Substitutions in a minibinder against an HPt domain-containing protein

The target is an HPt domain-containing protein from Colwelliaceae.

Target sequence: MANFNGIDFDVGVSNVLGDEALFKEILVMFYQDHYLDGDKLQSAIQEKDIDSVKHIVHTLKGVACSVGAIDLFEATKVFDLAVNDDKREDFDRLFSKLSPEINRVMKGIELLLDVS

Starting binder sequence: NKRLRSLQKLLRAMEEVVAKNRDPNALQTIATLLEDIIDTSAEIIKEEKDPEIREGWIELHEKFVELYEKVIEILNQ

All structures and effects on binding here are computed estimates, untested by experiment.

1. Does Arg3Glu + Leu7Phe + Lys9Arg + Thr40Ile outperform the reference, initially the starting binder? In its first helix, Arg3 bonds to the target's Gln32 backbone and Asp33, Leu7 rests on target Met29, and Lys9 grazes target Glu25. In the second, Thr40 meets target Asp33. Result: No; predicted binding is far worse. No reliable complex emerges, possibly because Glu3 turns a salt bridge into repulsion.

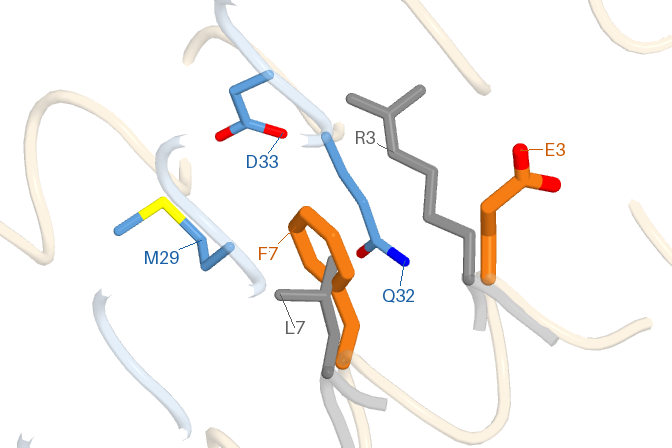
Arg3Glu and Leu7Phe overlaid on the earlier pose near target Met29, Gln32 and Asp33, with old side chains gray, new ones orange and target residues blue. Here and below, any dashes link polar atoms that lie close in one sampled model; a bond that most other predictions lack is treated as absent in the text.

2. What's the verdict on Arg3Glu + Leu7Met + Ala26Leu + Asp36Asn? Besides the first-helix sites just described, this alters Ala26, against target Leu17, and Asp36, which hydrogen-bonds to target His34 near the like-charged Asp33. Result: Unfavourable, with much weaker predicted binding. The model cannot place the binder confidently, and the repeated charge reversal is a suspect.

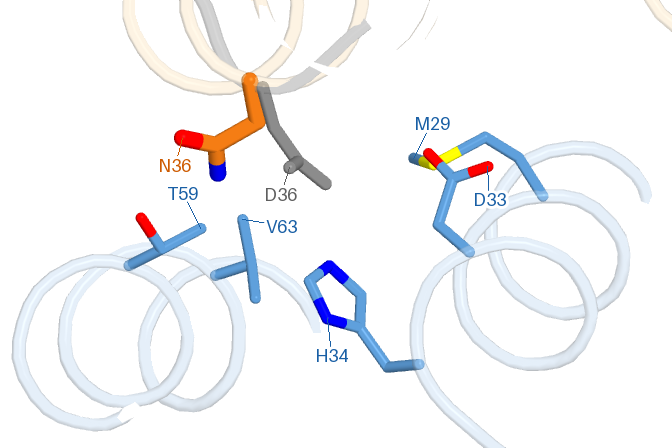
Asp36Asn overlaid on the earlier pose near target Asp33, His34 and Val63.

3. Could I order Leu10Phe + Ala13Glu + Thr40Arg without expecting to lose binding? Leu10 nestles against the target's Glu25, Ile26 and Met29, Ala13 against its Leu22, and Thr40 against its Asp33. Result: No, predicted binding drops steeply. The pose is uncertain; phenylalanine may crowd its site, or glutamate may repel target Glu25.

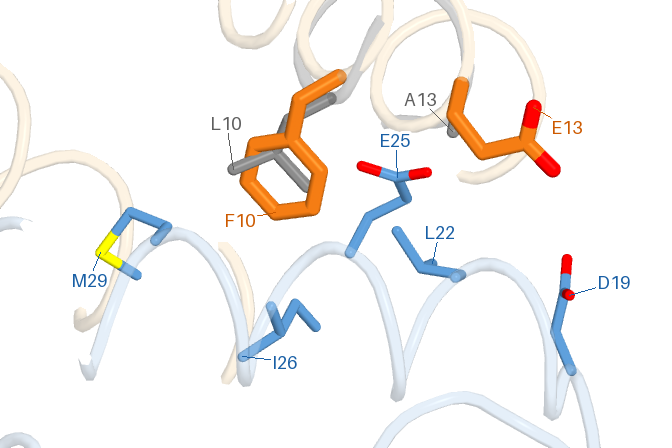
Leu10Phe and Ala13Glu overlaid on the earlier pose near target Leu22, Glu25, Ile26 and Met29.

4. Keep, cut or indifferent on Arg3Met + Ser6Leu + Val17Leu + Leu33Phe? Arg3 supplies the salt bridge, Ser6 and Val17 only brush the target, and second-helix Leu33 lies against target Ile26, Met29 and Ser66. Result: Cut; modelled binding worsens greatly. With no dependable pose, the lost charge and the bulkier ring at 33 both remain possible causes.

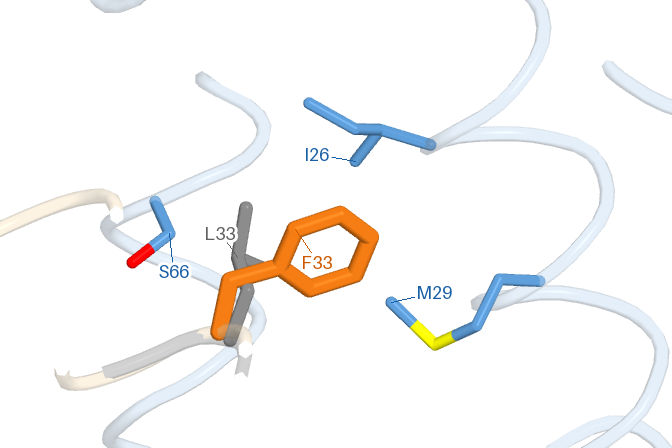
Leu33Phe overlaid on the earlier pose near target Ile26, Met29 and Ser66.

5. Is it correct that Leu7Tyr + Lys9Ile + Leu10Pro + Leu33Ile beats the reference? All three leucines touch the target's Met29, while Lys9 skims its Glu25. Result: No; it is predicted to underperform badly. No convincing complex forms, plausibly because proline disrupts the first helix.

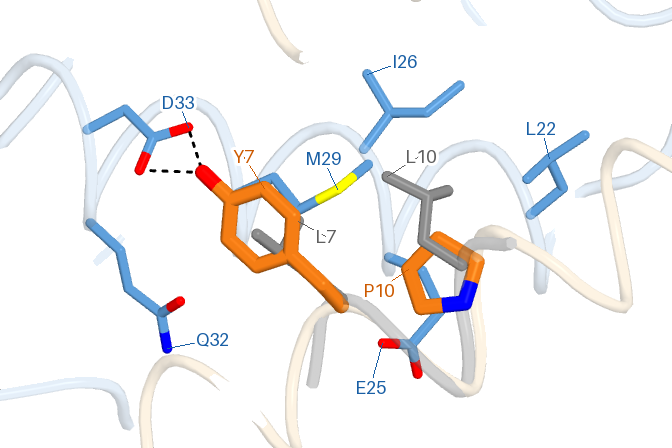
Leu10Pro and Leu7Tyr near target Glu25, Ile26 and Met29.

6. How does Ser6Asp + Gln8Arg + Asp23Glu fare? Ser6 grazes target Glu25, Val28 and Gln32, Gln8 has no lasting contact, and Asp23, in the binder's loop, touches target Leu17. Result: Favourable; predicted binding improves, making this the reference. Asp6 settles against target Val28, Arg8 stays clear of the target, and Glu23 retains the loop contact. These small shifts do not clearly explain the gain.

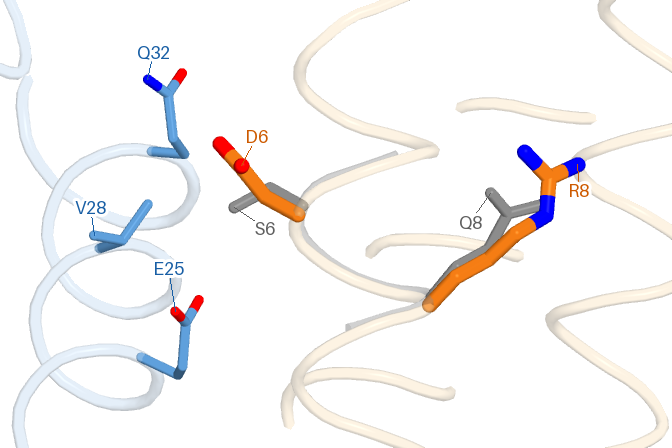
Ser6Asp and Gln8Arg with target Glu25, Val28 and Gln32.

7. Is Arg3Ile + Lys9Arg + Met14Phe safe to order, going by the model? Arg3 pairs with target Asp33, Lys9 now pairs with target Glu25, and Met14 just reaches target Leu22. Result: No, expected binding falls sharply. The binder has no trustworthy placement, as in every round so far that removes Arg3.

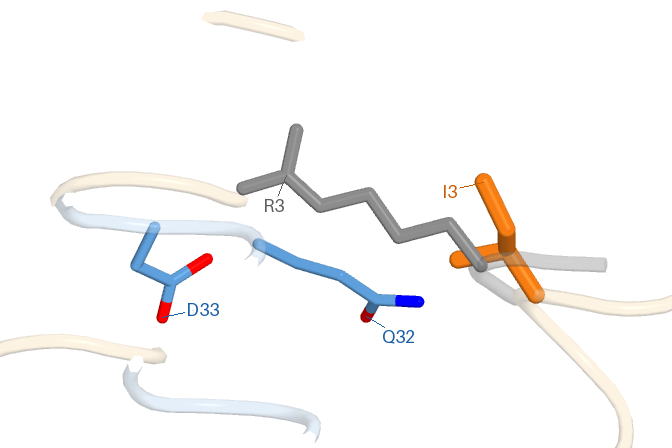
Arg3Ile near target Gln32 and Asp33.

8. What's the call on Ala13Leu? This small first-helix residue now makes only glancing contact with target Leu22. Result: Keep; predicted binding improves greatly, and this becomes the reference. Leu13 presses against the target's Leu22 and Glu25. The longer nonpolar side chain probably fills space that alanine leaves empty, and as the sole substitution it earns the credit.

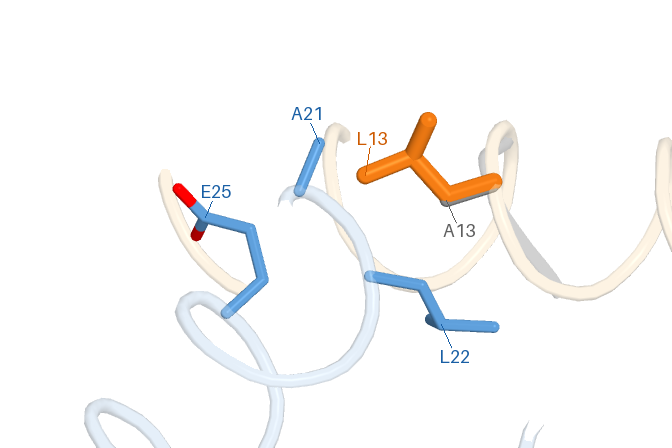
Ala13Leu near target Ala21, Leu22 and Glu25.

9. Does Asn21His + Thr29Val outperform the reference? Loop residue Asn21 touches target Leu17, and second-helix Thr29 touches target Asn15. Result: Yes; it is predicted to bind better and is carried forward. Both positions keep their partners, while the binder's Lys2 gains a hydrogen bond to the target's Asp114 backbone and contact with its Ser116. Valine, shaped like threonine but nonpolar, may tolerate burial better.

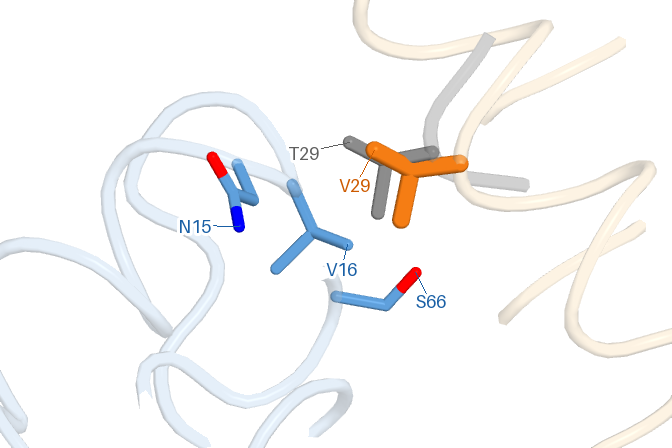
Thr29Val near target Asn15, Val16 and Ser66.

10. What's the verdict on Asp6Ser + Leu13Arg + His21Asn + Thr40Glu? In order, the old residues touch the target's Val28, its Leu22 and Glu25, its Leu17, and its Asp33. Result: Unfavourable, with far weaker computed binding. Arg13 gains a salt bridge to target Glu25, but Ser6 loosens its contact, Glu40 puts negative charge beside target Asp33, and the new Lys2 contacts vanish. Repulsion and the loss of leucine may outweigh the added bridge.

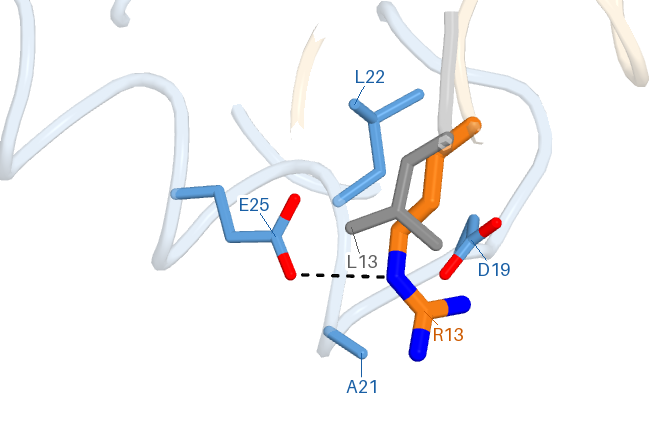
Leu13Arg near target Ala21, Leu22 and Glu25.

11. Could I order Lys2Tyr + Lys9Ile + Ile37Leu and expect binding to hold? Lys2 holds the target's tail at Asp114, Lys9 pairs with its Glu25, and second-helix Ile37 rests on its Met29. Result: No, predicted binding drops heavily. The pose becomes unreliable, perhaps because two positive charges leave an acidic surface.

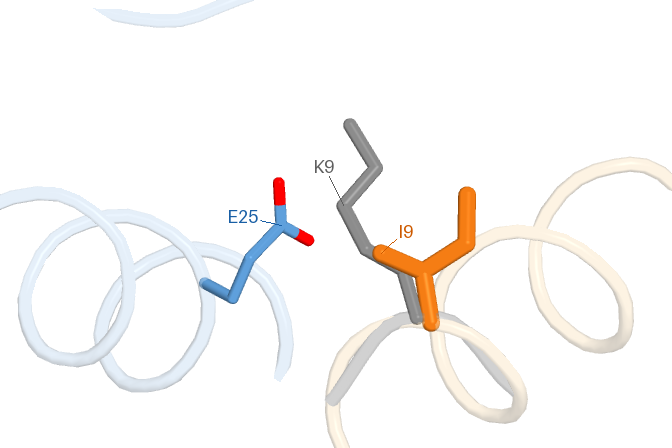
Lys9Ile overlaid on the earlier pose near target Glu25.

12. Keep, cut or indifferent on Lys2Arg + Arg3Leu + Leu13Val? The old residues engage the target's tail, its Gln32 and Asp33, and its Leu22 and Glu25, respectively. Result: Cut; modelled binding is much worse. No firm pose is found. Leu3 cannot form a salt bridge, and valine may be too short at 13.

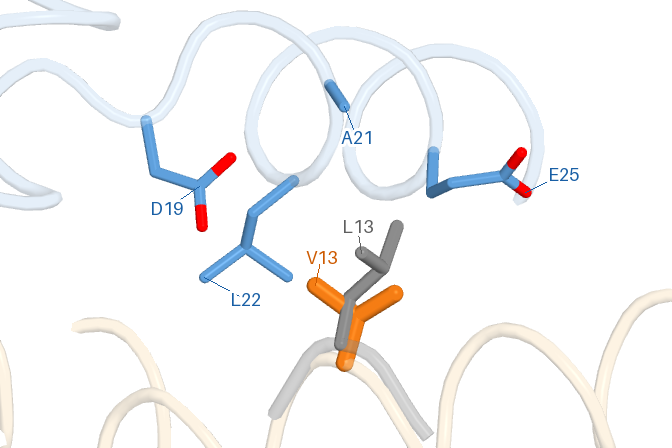
Leu13Val near target Leu22 and Glu25.

13. Is it correct that Asp36Ser beats the reference? Asp36 hydrogen-bonds to target His34 and touches target Val63, with the target's Asp33 nearby. Result: No; predicted performance is on par, so the reference stays. Ser36 keeps the hydrogen bond without the charge, and binder Leu33 picks up the Val63 contact. The acid appears dispensable.

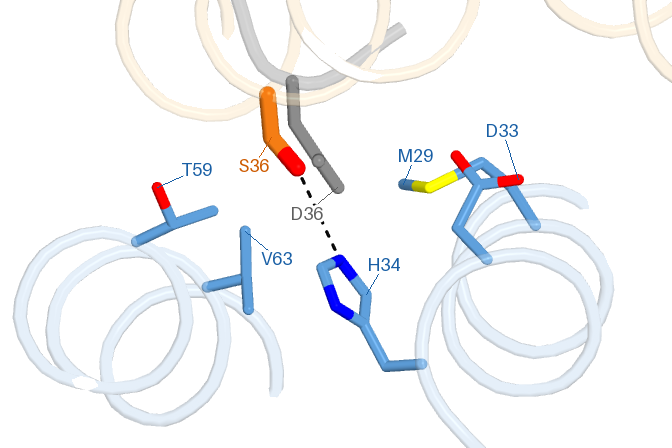
Asp36Ser near target Asp33, His34 and Val63.

14. How does Leu7Arg + Lys9Arg + Val17Phe + Asp36Ser fare? Leu7 lies on target Met29, Lys9 pairs with target Glu25, Val17 skims target Leu17, Asp19 and Leu22, and Asp36 bonds to target His34. Result: Favourable; predicted binding improves, and all four enter the reference. Arg7 still touches target Met29 while bonding to its Gln32 and Asp33, and Phe17 covers target Val16, Leu17 and Leu22. Arg9 and Ser36 preserve the existing bonds. Added charge pairing and nonpolar burial are likely contributors, though neither is isolated.

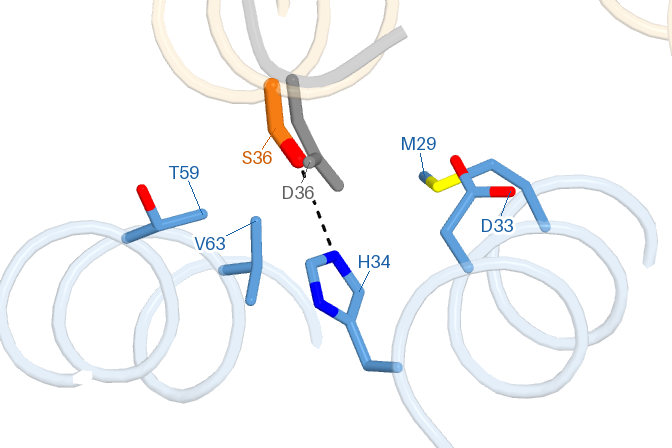
Asp36Ser with target Met29, Asp33, His34 and Val63.

15. Is Arg7His safe to order, going by the model? Arg7 spans the target's Met29, Gln32 and Asp33. Result: Yes, binding is expected to hold steady, though Arg7 stays in the reference. His7 touches target Met29 and hydrogen-bonds to target Gln32 and Asp33, apparently making up for the salt bridge.

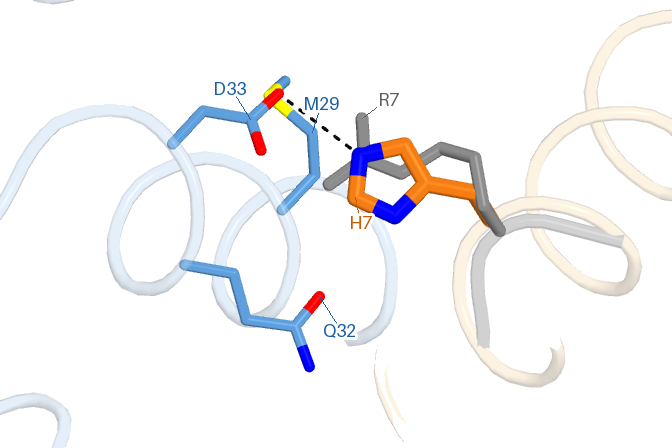
Arg7His near target Met29, Gln32 and Asp33.

16. What's the call on Lys2Arg + Arg7Lys + Glu23Ile + Ser36Leu? Lys2 holds the target's tail, Arg7 bonds to its Gln32 and Asp33, Glu23 touches its Leu17, and Ser36 bonds to its His34. Result: Cut; predicted binding worsens greatly. No credible pose shows why, but leucine at 36 adds bulk and cannot make serine's hydrogen bond.

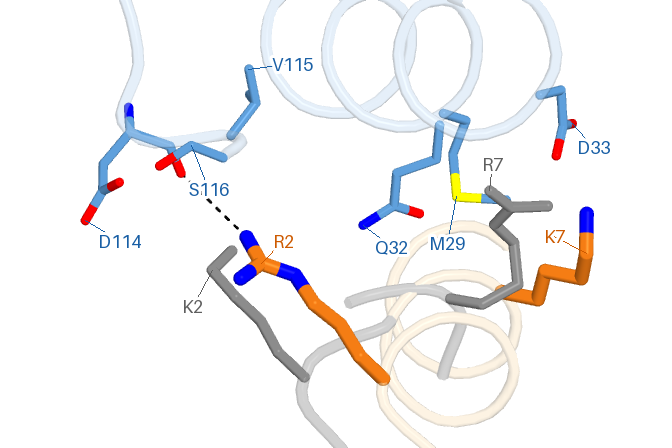
Lys2Arg and Arg7Lys near target Gln32, Asp33, Asp114 and Ser116.

17. Does Phe17Val + Ala26Tyr + Leu33Met outperform the reference? Phe17 covers target Val16, Leu17 and Leu22, Ala26 meets target Leu17, and Leu33 now touches target Ile26, Val63 and Ser66. Result: No; it is predicted to underperform. Tyr26 reaches target Asn15, Val16 and Leu17, but Val17 retains only target Leu22, Met33 loses target Val63, and Ser36 loses its hydrogen bond. The tyrosine seemingly cannot offset these losses.

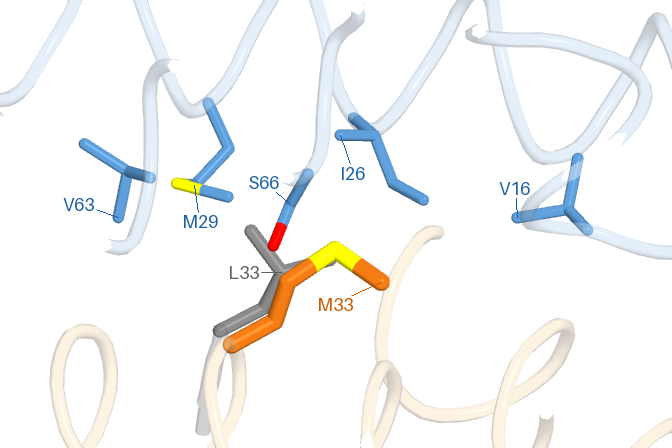
Leu33Met near target Ile26, Val63 and Ser66.

18. What's the verdict on Met14Trp + Leu33His? Met14 grazes the target's Leu22 and Ile26, while Leu33 sits against its Ile26, Val63 and Ser66. Result: Unfavourable, with weaker predicted binding. Trp14 makes fuller contact and His33 adds target Met29, yet binder Leu10 slips off target Ile26. Burying a polar ring in this largely nonpolar site may be costly, or tryptophan may crowd its neighbours.

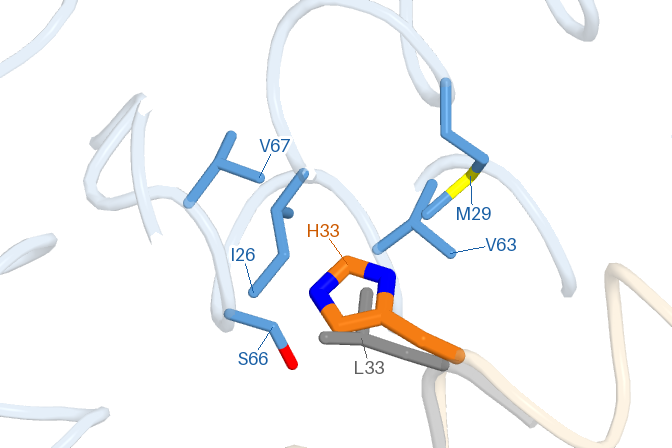
Leu33His near target Ile26, Met29, Val63 and Ser66.

19. Could I order His21Asn without expecting to lose binding? In the binder's loop, His21 leans on target Leu17. Result: Yes, predicted binding holds steady, and the reference is unchanged. Asn21 makes the same contact. This hints that Thr29Val drives the gain in round 9, although the background differs.

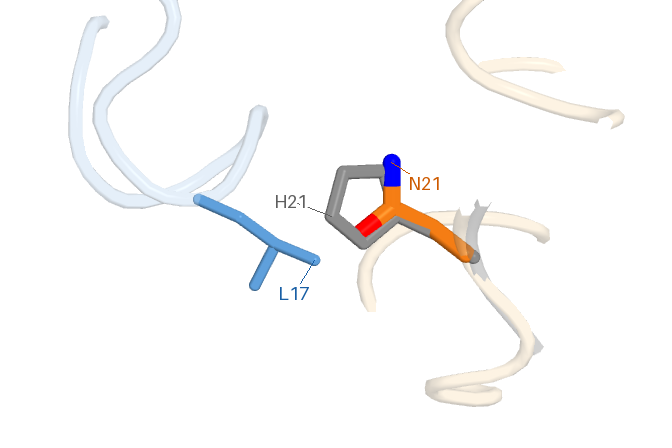
His21Asn near target Leu17.

The best design comes from round 14 and is predicted to bind far better than the start, with a confidently modelled interface. It carries Ser6Asp + Leu7Arg + Gln8Arg + Lys9Arg + Ala13Leu + Val17Phe + Asn21His + Asp23Glu + Thr29Val + Asp36Ser.

Final binder sequence: NKRLRDRRRLLRLMEEFVAKHREPNALQVIATLLESIIDTSAEIIKEEKDPEIREGWIELHEKFVELYEKVIEILNQ

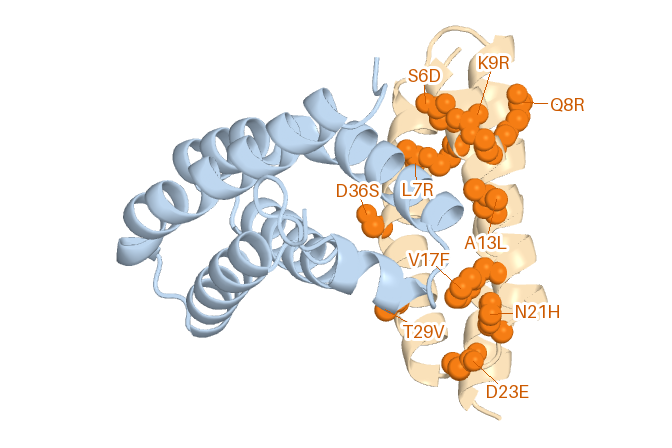
The final complex, with the target pale blue, the binder pale orange and side chains that differ from the start as orange spheres.

The predictions favour a nonpolar centre with polar, mostly positive edges. Binder Leu10, Leu13, Phe17, Leu33 and Ile37 cover the target's Val16, Leu17, Leu22, Ile26, Met29 and Val63, with Val29 alongside on its Asn15 and Ser66. Leucine at 13 has the clearest individual support. At the edges, the binder's Arg3 and Arg7 pair with target Asp33, Arg9 pairs with target Glu25, and Lys2 holds the target's tail. Histidine also serves at 7, serine or aspartate at 36 can hydrogen-bond to target His34, and position 21 accepts histidine or asparagine.

The predictions argue against replacing binder Arg3, Leu10, Leu33 or Thr40, against acids at 3 or 40 beside target Asp33, and against proline in the first helix. These cautions all come from combined substitutions, so the cost of each alone remains uncertain.